# Side chain by side chain: a minibinder for an Ap4A hydrolase

Our target is a diadenosine tetraphosphate (Ap4A) HIT family hydrolase from Streptosporangiales.

Here is its sequence: MCENTTFFVRHDNYPSAPGHVELVPKRHIESFFDLTDQELTDFYALLLQARKILVEEYDPPHGYTIGVNEGRAAGRSIDHLHVHLIPRYFGDVDDPRGGIRQATPNWDPDSWR

And here is our starting minibinder: MLSPRERRLILVRQMIKFLKAGIAEAKLYASNPDYAGYEAFAEGIPDQQRQLRRLERLEQRLLAQ

Computed backbone of the complex, before any changes:
């Protein structure tokens, strides 16, 4: 989709929403915590560019889920770092409250305020 | 104001558009032997094509209502 010096953006193979892309470092890095300062700068610059492309090519997203499945315990299946950018639209799920908490062990919608 | 059915149809159509773009991207980069970072794209194409067919059927069901 787009790239800069240290990162590129690809379409996710199993998109969970329209515009679901991954930001991927060109260097083989497994952990988000191992990014250099330059890579962090390039990551954020490319994140903004990817969002702009999504806004221009699709219905403007109403929001975004952004995240990393860091480690196997968090569901990482591929040992190369990839940061998800997932556009969200009102009505894309029945109840979006809690966001990423819905995928973690103590999620209870009755407790959420 | 859009009904829940109308909102779902818009999302399904956007997903169809996105999957078509992703398949086109994967086919483009899977044929380039000098682009090793993208060679894994070819492995995902069958699954993306199955997802696309499933969503196209869902679109037709939503349109028929």
């Amino acid at each position: 989709m787009c790239e800069n010096t240290t990162f590129f953006v690809r379409h996710d193979n199993y998109p969970s929403a329209p515009g679901h892309v991954e930001l991927v470092p060109k260097r083989h890095i497994e952990s988000f915590f191992d990014l250099t300062d330059q890579e962090l700068t390039d990551f954020y610059a490319l994140l903004l560019q990817a969002r702009k492309i999504l806004v221009e090519e699709y219905d403007p997203p109403h929001g975004y889920t952004i995240g990393v499945n860091e480690g196997r315990a968090a569901g990482r299946s591929i040992d190369h770092l990839h940061v998800h950018l997932i556009p969200r639209y009102f009505g894309d799920v029945d109840d979006p409250r809690g966001g990423i908490r819905q995928a973690t062990p103590n999620w209870d919608p009755d407790s959420w305020r | 104001m859009l009904s829940p059915r109308e909102r779902r149809l818009i999302l399904v159509r956007q997903m169809i558009k996105f999957l078509k773009a992703g398949i086109a991207e994967a086919k483009l980069y899977a044929s380039n032997p000098d682009y090793a970072g993208y060679e894994a794209f070819a492995e995902g194409i069958p699954d993306q094509q199955r997802q696309l067919r499933r969503l196209e059927r869902l679109e037709q069901r939503l349109l028929a209502q």

Every structure and outcome that follows is a computed prediction, untested by experiment.

## 1. Leu11 to Trp

We begin in the binder's first helix, and honestly, the Leu11 to Trp mutant looks like a large improvement in predicted binding. The starting design has no reliable placement on the target. With tryptophan it finds one, and the new ring lies against target Pro18. Aromatic rings often stack well on proline, so this one may supply an anchor that leucine cannot. We carry Trp11 forward.

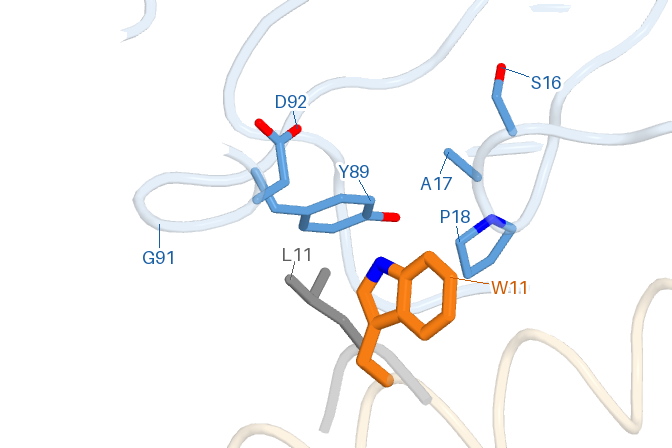
Binder Leu11 to Trp, with the old side chain in gray, the new one in orange, and target residues including Ala17, Pro18 and Tyr89 in blue. These views use one predicted model apiece and draw its polar contacts as dashes; the description keeps to bonds found in a majority of the models.

## 2. Met15 to Ser

One turn along the helix, the Met15 to Ser variant's predicted grip on the target is far looser than before. Methionine rests on target Pro15, Ala17 and Pro18, whereas with serine the binder has no dependable pose. A short, polar side chain is probably unable to cover that nonpolar patch. We keep methionine.

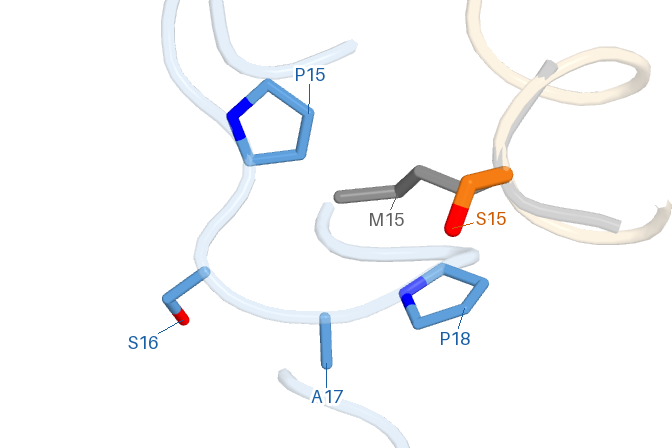
Binder Met15 to Ser, beside target Pro15, Ser16, Ala17 and Pro18.

## 3. Asp47 to Ala

Now for the second helix. Asp47 to Ala in the binder, compared with the best design so far, produces about equivalent predicted binding. Aspartate touches target Tyr14 and hydrogen bonds to it. Alanine keeps the contact without the bond, while binder Gln48 gains a hydrogen bond to target Asn13. Either the old bond is worth little or the new one compensates. Asp47 stays in place.

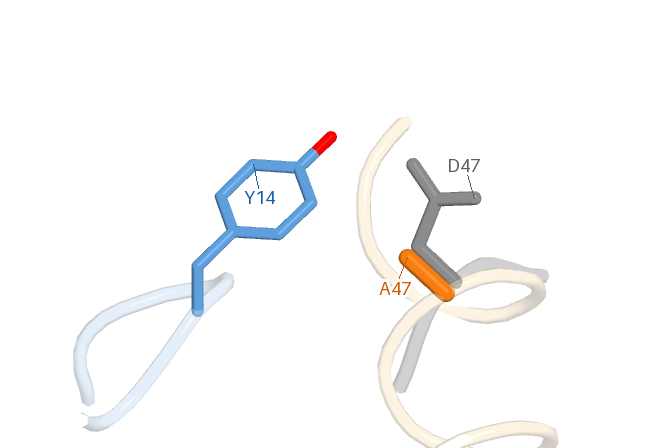
Binder Asp47 to Ala, beside target Tyr14.

## 4. Gly22 to His and Glu25 to His

With Gly22 to His and Glu25 to His together, affinity is estimated to be far lower than that of the best design so far. Beforehand, binder Gly22 just grazes target His11. Binder Glu25 leans on that histidine and hydrogen bonds to it, as well as to the backbone of target Met1 and His11. Afterward, no convincing pose remains. Crowding or lost hydrogen bonds could be responsible, but we cannot separate the mutations, and we take neither.

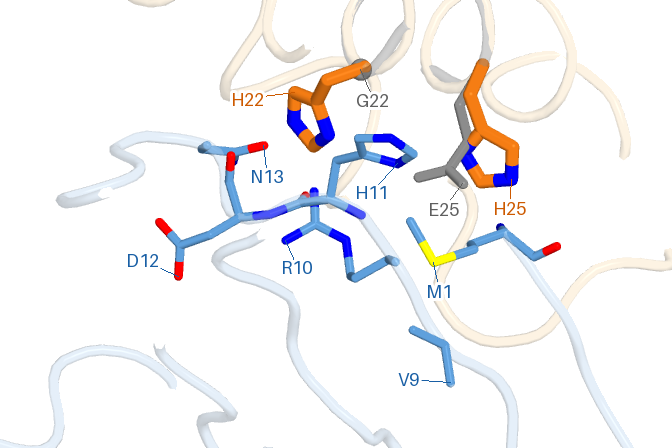
Binder Gly22 to His and Glu25 to His, laid onto the earlier design's pose near target Met1, Arg10 and His11.

## 5. Met15 to Ile

The Met15 to Ile mutant looks like a big step backward in the prediction. Where methionine covers target Pro15, Ala17 and Pro18, isoleucine leaves the binder without a settled position. Notice that isoleucine is nonpolar and still fares as serine does. The patch seems to need methionine's reach and flexibility, which both replacements lack. Met15 stays.

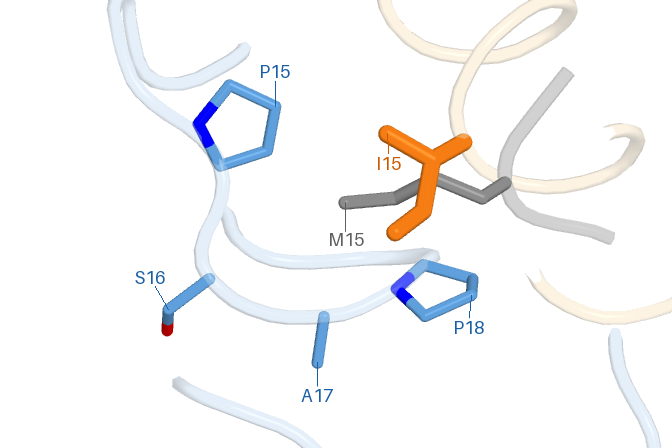
Binder Met15 to Ile, with target Pro15, Ala17 and Pro18.

## 6. Gln48 to Asn

The Gln48 to Asn variant's modelled grip is hardly tighter or looser than before. Glutamine sits against target Asn13, and the shorter asparagine hydrogen bonds to that residue's backbone instead. Both are neutral amides, and apparently either can engage this loop. With nothing gained, we stay with glutamine.

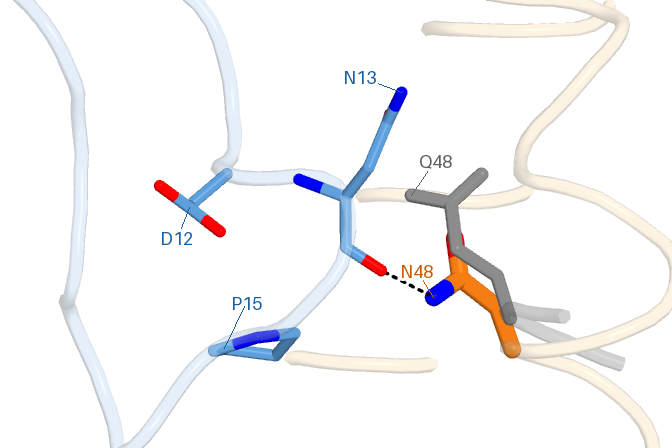
Binder Gln48 to Asn, near target Asp12, Asn13 and Pro15.

## 7. Asp47 to Ile

Asp47 to Ile in the binder, compared with the best design so far, produces tighter predicted binding. Isoleucine gives up aspartate's hydrogen bond to target Tyr14, but nestles against both Tyr14 and Asn13. Binder Gln51 also loses a hydrogen bond to the backbone of target Asn13. The broader packing seems to outweigh those losses, which fits with little alanine bringing no gain. We carry Ile47 forward.

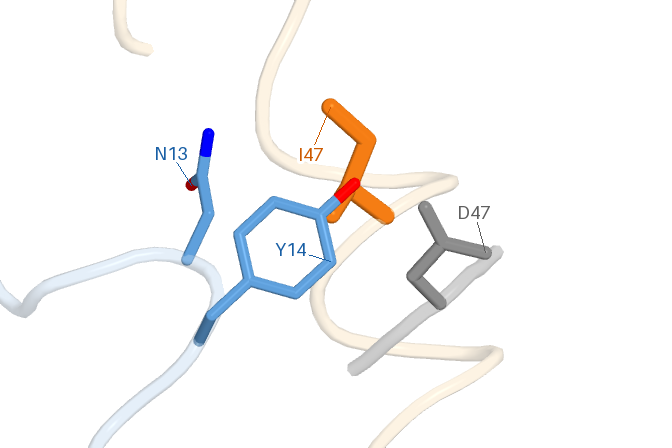
Binder Asp47 to Ile, beside target Asn13 and Tyr14.

## 8. Ile47 to Met

The Ile47 to Met variant's affinity is estimated to be lower than that of the best design so far. Methionine still meets target Tyr14 but lets go of Asn13. Elsewhere, binder Gln14 gains a hydrogen bond to the backbone of target Asp59, and binder Glu25 touches target Arg10, without making up the difference. Isoleucine's compact, branched shape may fit here better than a flexible chain, and we keep it.

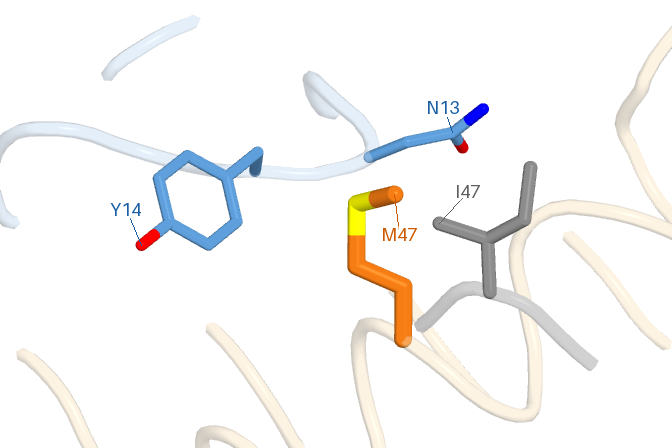
Binder Ile47 to Met, with target Asn13 and Tyr14.

## 9. Ile47 to Thr

Honestly, the Ile47 to Thr mutant looks like a large step backward in predicted binding. Threonine also keeps target Tyr14 and loses Asn13, and binder Gln14 again bonds to the backbone of target Asp59. Threonine is branched too, so branching alone seems insufficient without isoleucine's nonpolar bulk. The contacts don't tell us why the drop is so steep. Ile47 stays.

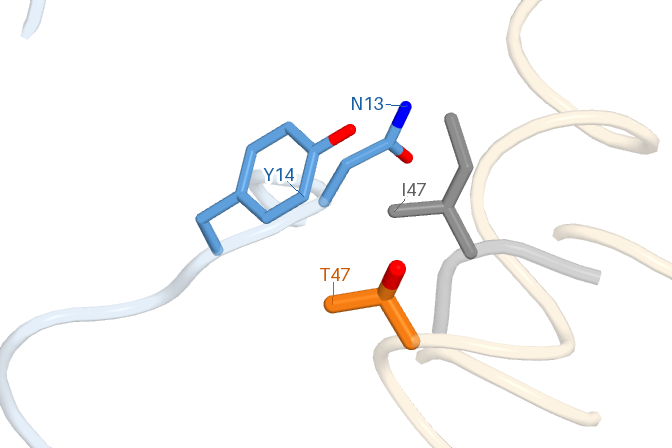
Binder Ile47 to Thr, next to target Asn13 and Tyr14.

## 10. Ile10 to Arg and Leu55 to Tyr

With Ile10 to Arg and Leu55 to Tyr, the binder's predicted grip is tighter than before. Neither original residue touches the target consistently. Now the arginine forms a salt bridge with target Asp59, and the tyrosine brushes target Pro15. Hydrogen bonds also appear from binder Tyr29 to target Glu3, and from binder Gln14 and Gln48 to the backbone of target Asp59 and His11, respectively. The charge pairing is a tempting explanation, but neither mutation is tested alone. We carry both forward.

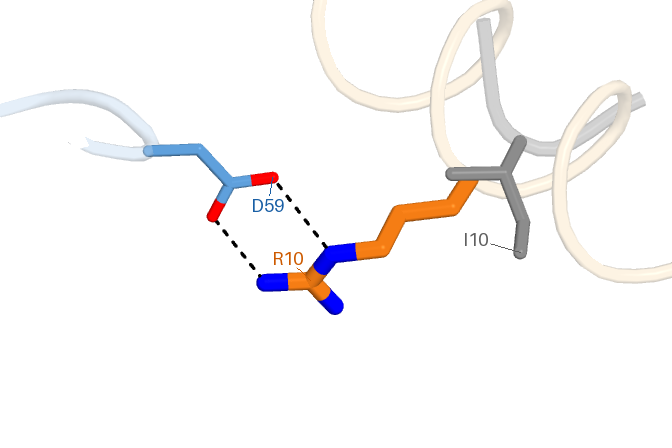
Binder Ile10 to Arg, with target Asp59.

## 11. Phe41 to Tyr

Phe41 to Tyr in the binder's second helix produces looser predicted binding than the best design so far. Either ring lies against target Phe8 and Arg10, so the local contacts don't explain it. Farther away, binder Ala21 gains contact with target His11, but the hydrogen bonds from binder Tyr29 to target Glu3 and from binder Gln48 to the target His11 backbone disappear. Perhaps the added hydroxyl nudges the whole binder. We keep phenylalanine.

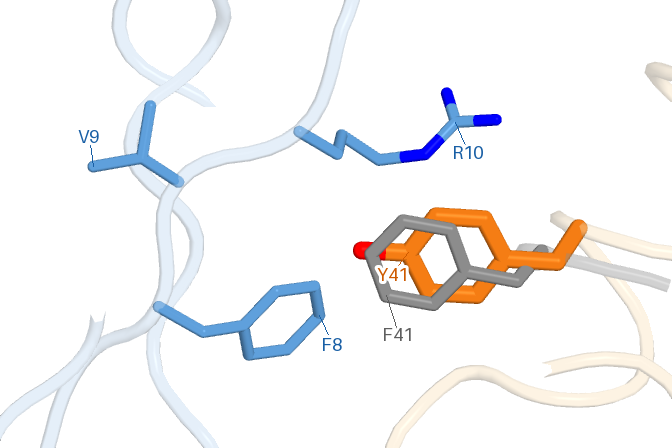
Binder Phe41 to Tyr, near target Phe8, Val9 and Arg10.

## 12. Gly22 to Leu

The Gly22 to Leu variant's affinity is estimated to be far below that of the best design so far. Glycine only skims target His11, while leucine presses on His11, Asn13 and Pro15, and binder Gln14 and Gln48 add contacts too. But look at the cost: binder Glu25 and Tyr29 lose their hydrogen bonds to target Met1 and Glu3, and binder Ala36 leaves target Phe8. The extra bulk probably wedges the first helix out of position. Glycine stays.

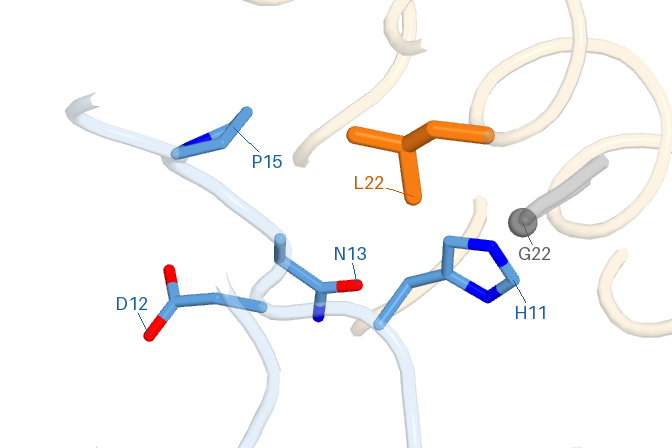
Binder Gly22 to Leu, with target His11, Asn13 and Pro15.

## 13. Phe18 to Leu

The Phe18 to Leu mutant looks like a step backward in the prediction. From the binder's first helix, phenylalanine reaches target His11, Pro15, Pro18, Gly19, His20, Val21 and Tyr58. Leucine keeps much of that but misses His20 and Val21, suggesting that it underfills a pocket. A new salt bridge from binder Lys17 to target Glu57 doesn't rescue it, so we retain Phe18.

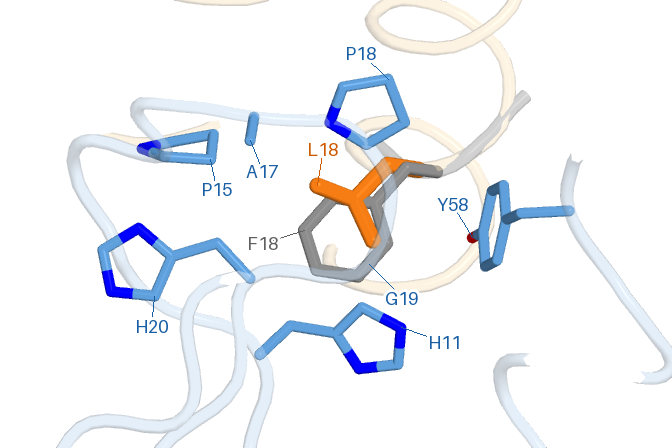
Binder Phe18 to Leu, among target His11, Pro15, Pro18, His20 and Tyr58.

## 14. Gln48 to Glu

The Gln48 to Glu variant's computed grip is far looser than before. By now, glutamine hydrogen bonds to target Asn13 and the backbone of target His11. Glutamate still touches Asn13 but makes neither bond. Binder Glu25 also loses its packing and backbone bond with target His11, and binder Tyr29 its bond to target Glu3. Unlike glutamine and asparagine, charged glutamate cannot donate a hydrogen bond, which plausibly explains the difference. We keep Gln48.

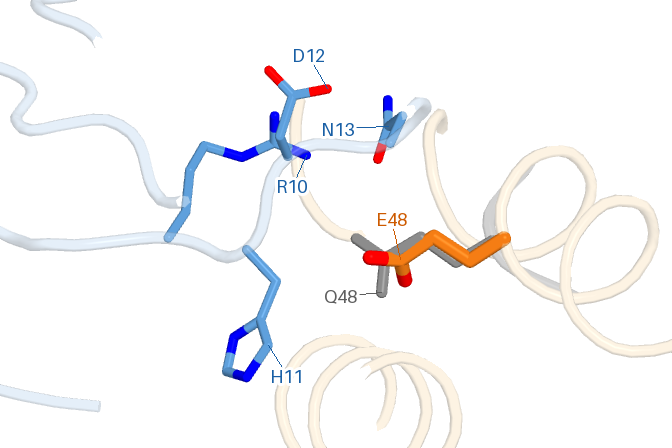
Binder Gln48 to Glu, near target His11, Asp12 and Asn13.

## 15. Gly22 to Thr

Gly22 to Thr in the binder, compared with the best design so far, produces much looser predicted binding. Threonine turns glycine's glancing contact with target His11 into a firm one, and binder Arg10 settles against target Asp59. However, binder Tyr29 loses its bond to target Glu3, and binder Ala36 lifts off target Phe8 and Lys26. This echoes leucine: even a modest side chain seems too much here. We stay with glycine.

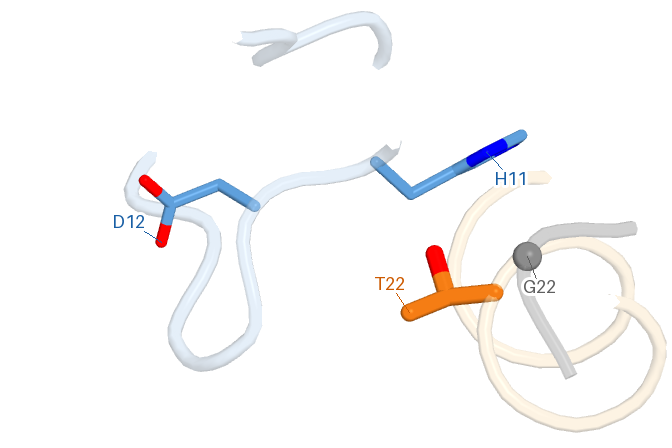
Binder Gly22 to Thr, beside target His11 and Asp12.

## 16. Ile47 to Thr

We return to Ile47 to Thr, now in a binder carrying Arg10 and Tyr55, and its affinity is estimated to be lower than that of the best design so far. This time threonine touches both target Asn13 and Tyr14, as isoleucine does, so merely reaching them is not enough. Elsewhere, binder Glu25 and Ala36 stop packing against target His11 and Phe8, and binder Tyr29 loses its bond to target Glu3. The smaller side chain may seat the helix differently. We keep isoleucine.

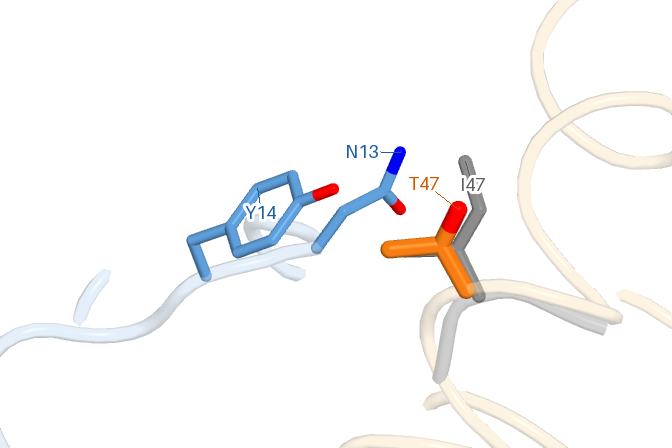
Binder Ile47 to Thr, alongside target Asn13 and Tyr14.

## What this target wants from a binder

Our best design overall is mutant 10, which combines Leu11 to Trp, Asp47 to Ile, Ile10 to Arg and Leu55 to Tyr. It has a confidently modelled interface and is predicted to bind far better than the start.

Here is its sequence: MLSPRERRLRWVRQMIKFLKAGIAEAKLYASNPDYAGYEAFAEGIPIQQRQLRRYERLEQRLLAQ

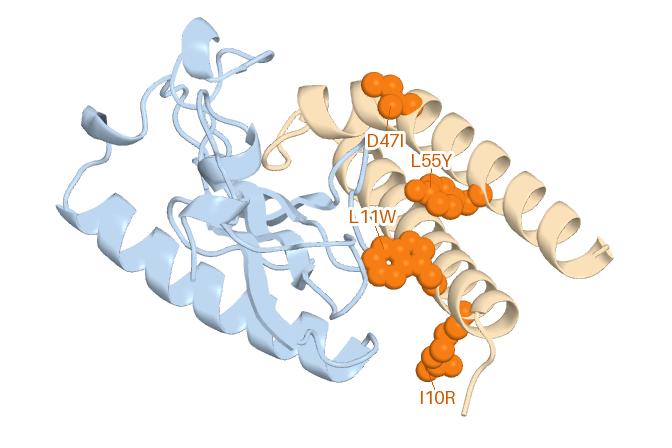
The whole final complex, with the target in pale blue, the binder in pale orange, and side chains that differ from the start as orange spheres.

So what should you take away? The predictions favor well-shaped nonpolar side chains along the target loop from His11 to His20. On the binder, that means a broad aromatic Trp11 against target Pro18, a long, flexible Met15 across the prolines, a full Phe18 ring reaching target His20 and Val21, and a branched Ile47 against target Asn13 and Tyr14. Nearby, binder Phe41 covers target Phe8 and Arg10.

Among polar residues, they favor a neutral amide at binder position 48. The best design also pairs binder Glu25 with target Met1 and His11, binder Tyr29 with target Glu3, and binder Arg10 with target Asp59, although no mutant isolates their contributions.

The predictions argue against added bulk at binder Gly22, a negative charge at 48, a hydroxyl on the ring at 41, shorter side chains at 15 or 18, and methionine or threonine at 47. And as position 22 shows us, a mutation can gain contacts locally while the design gets worse, so always look at the whole interface.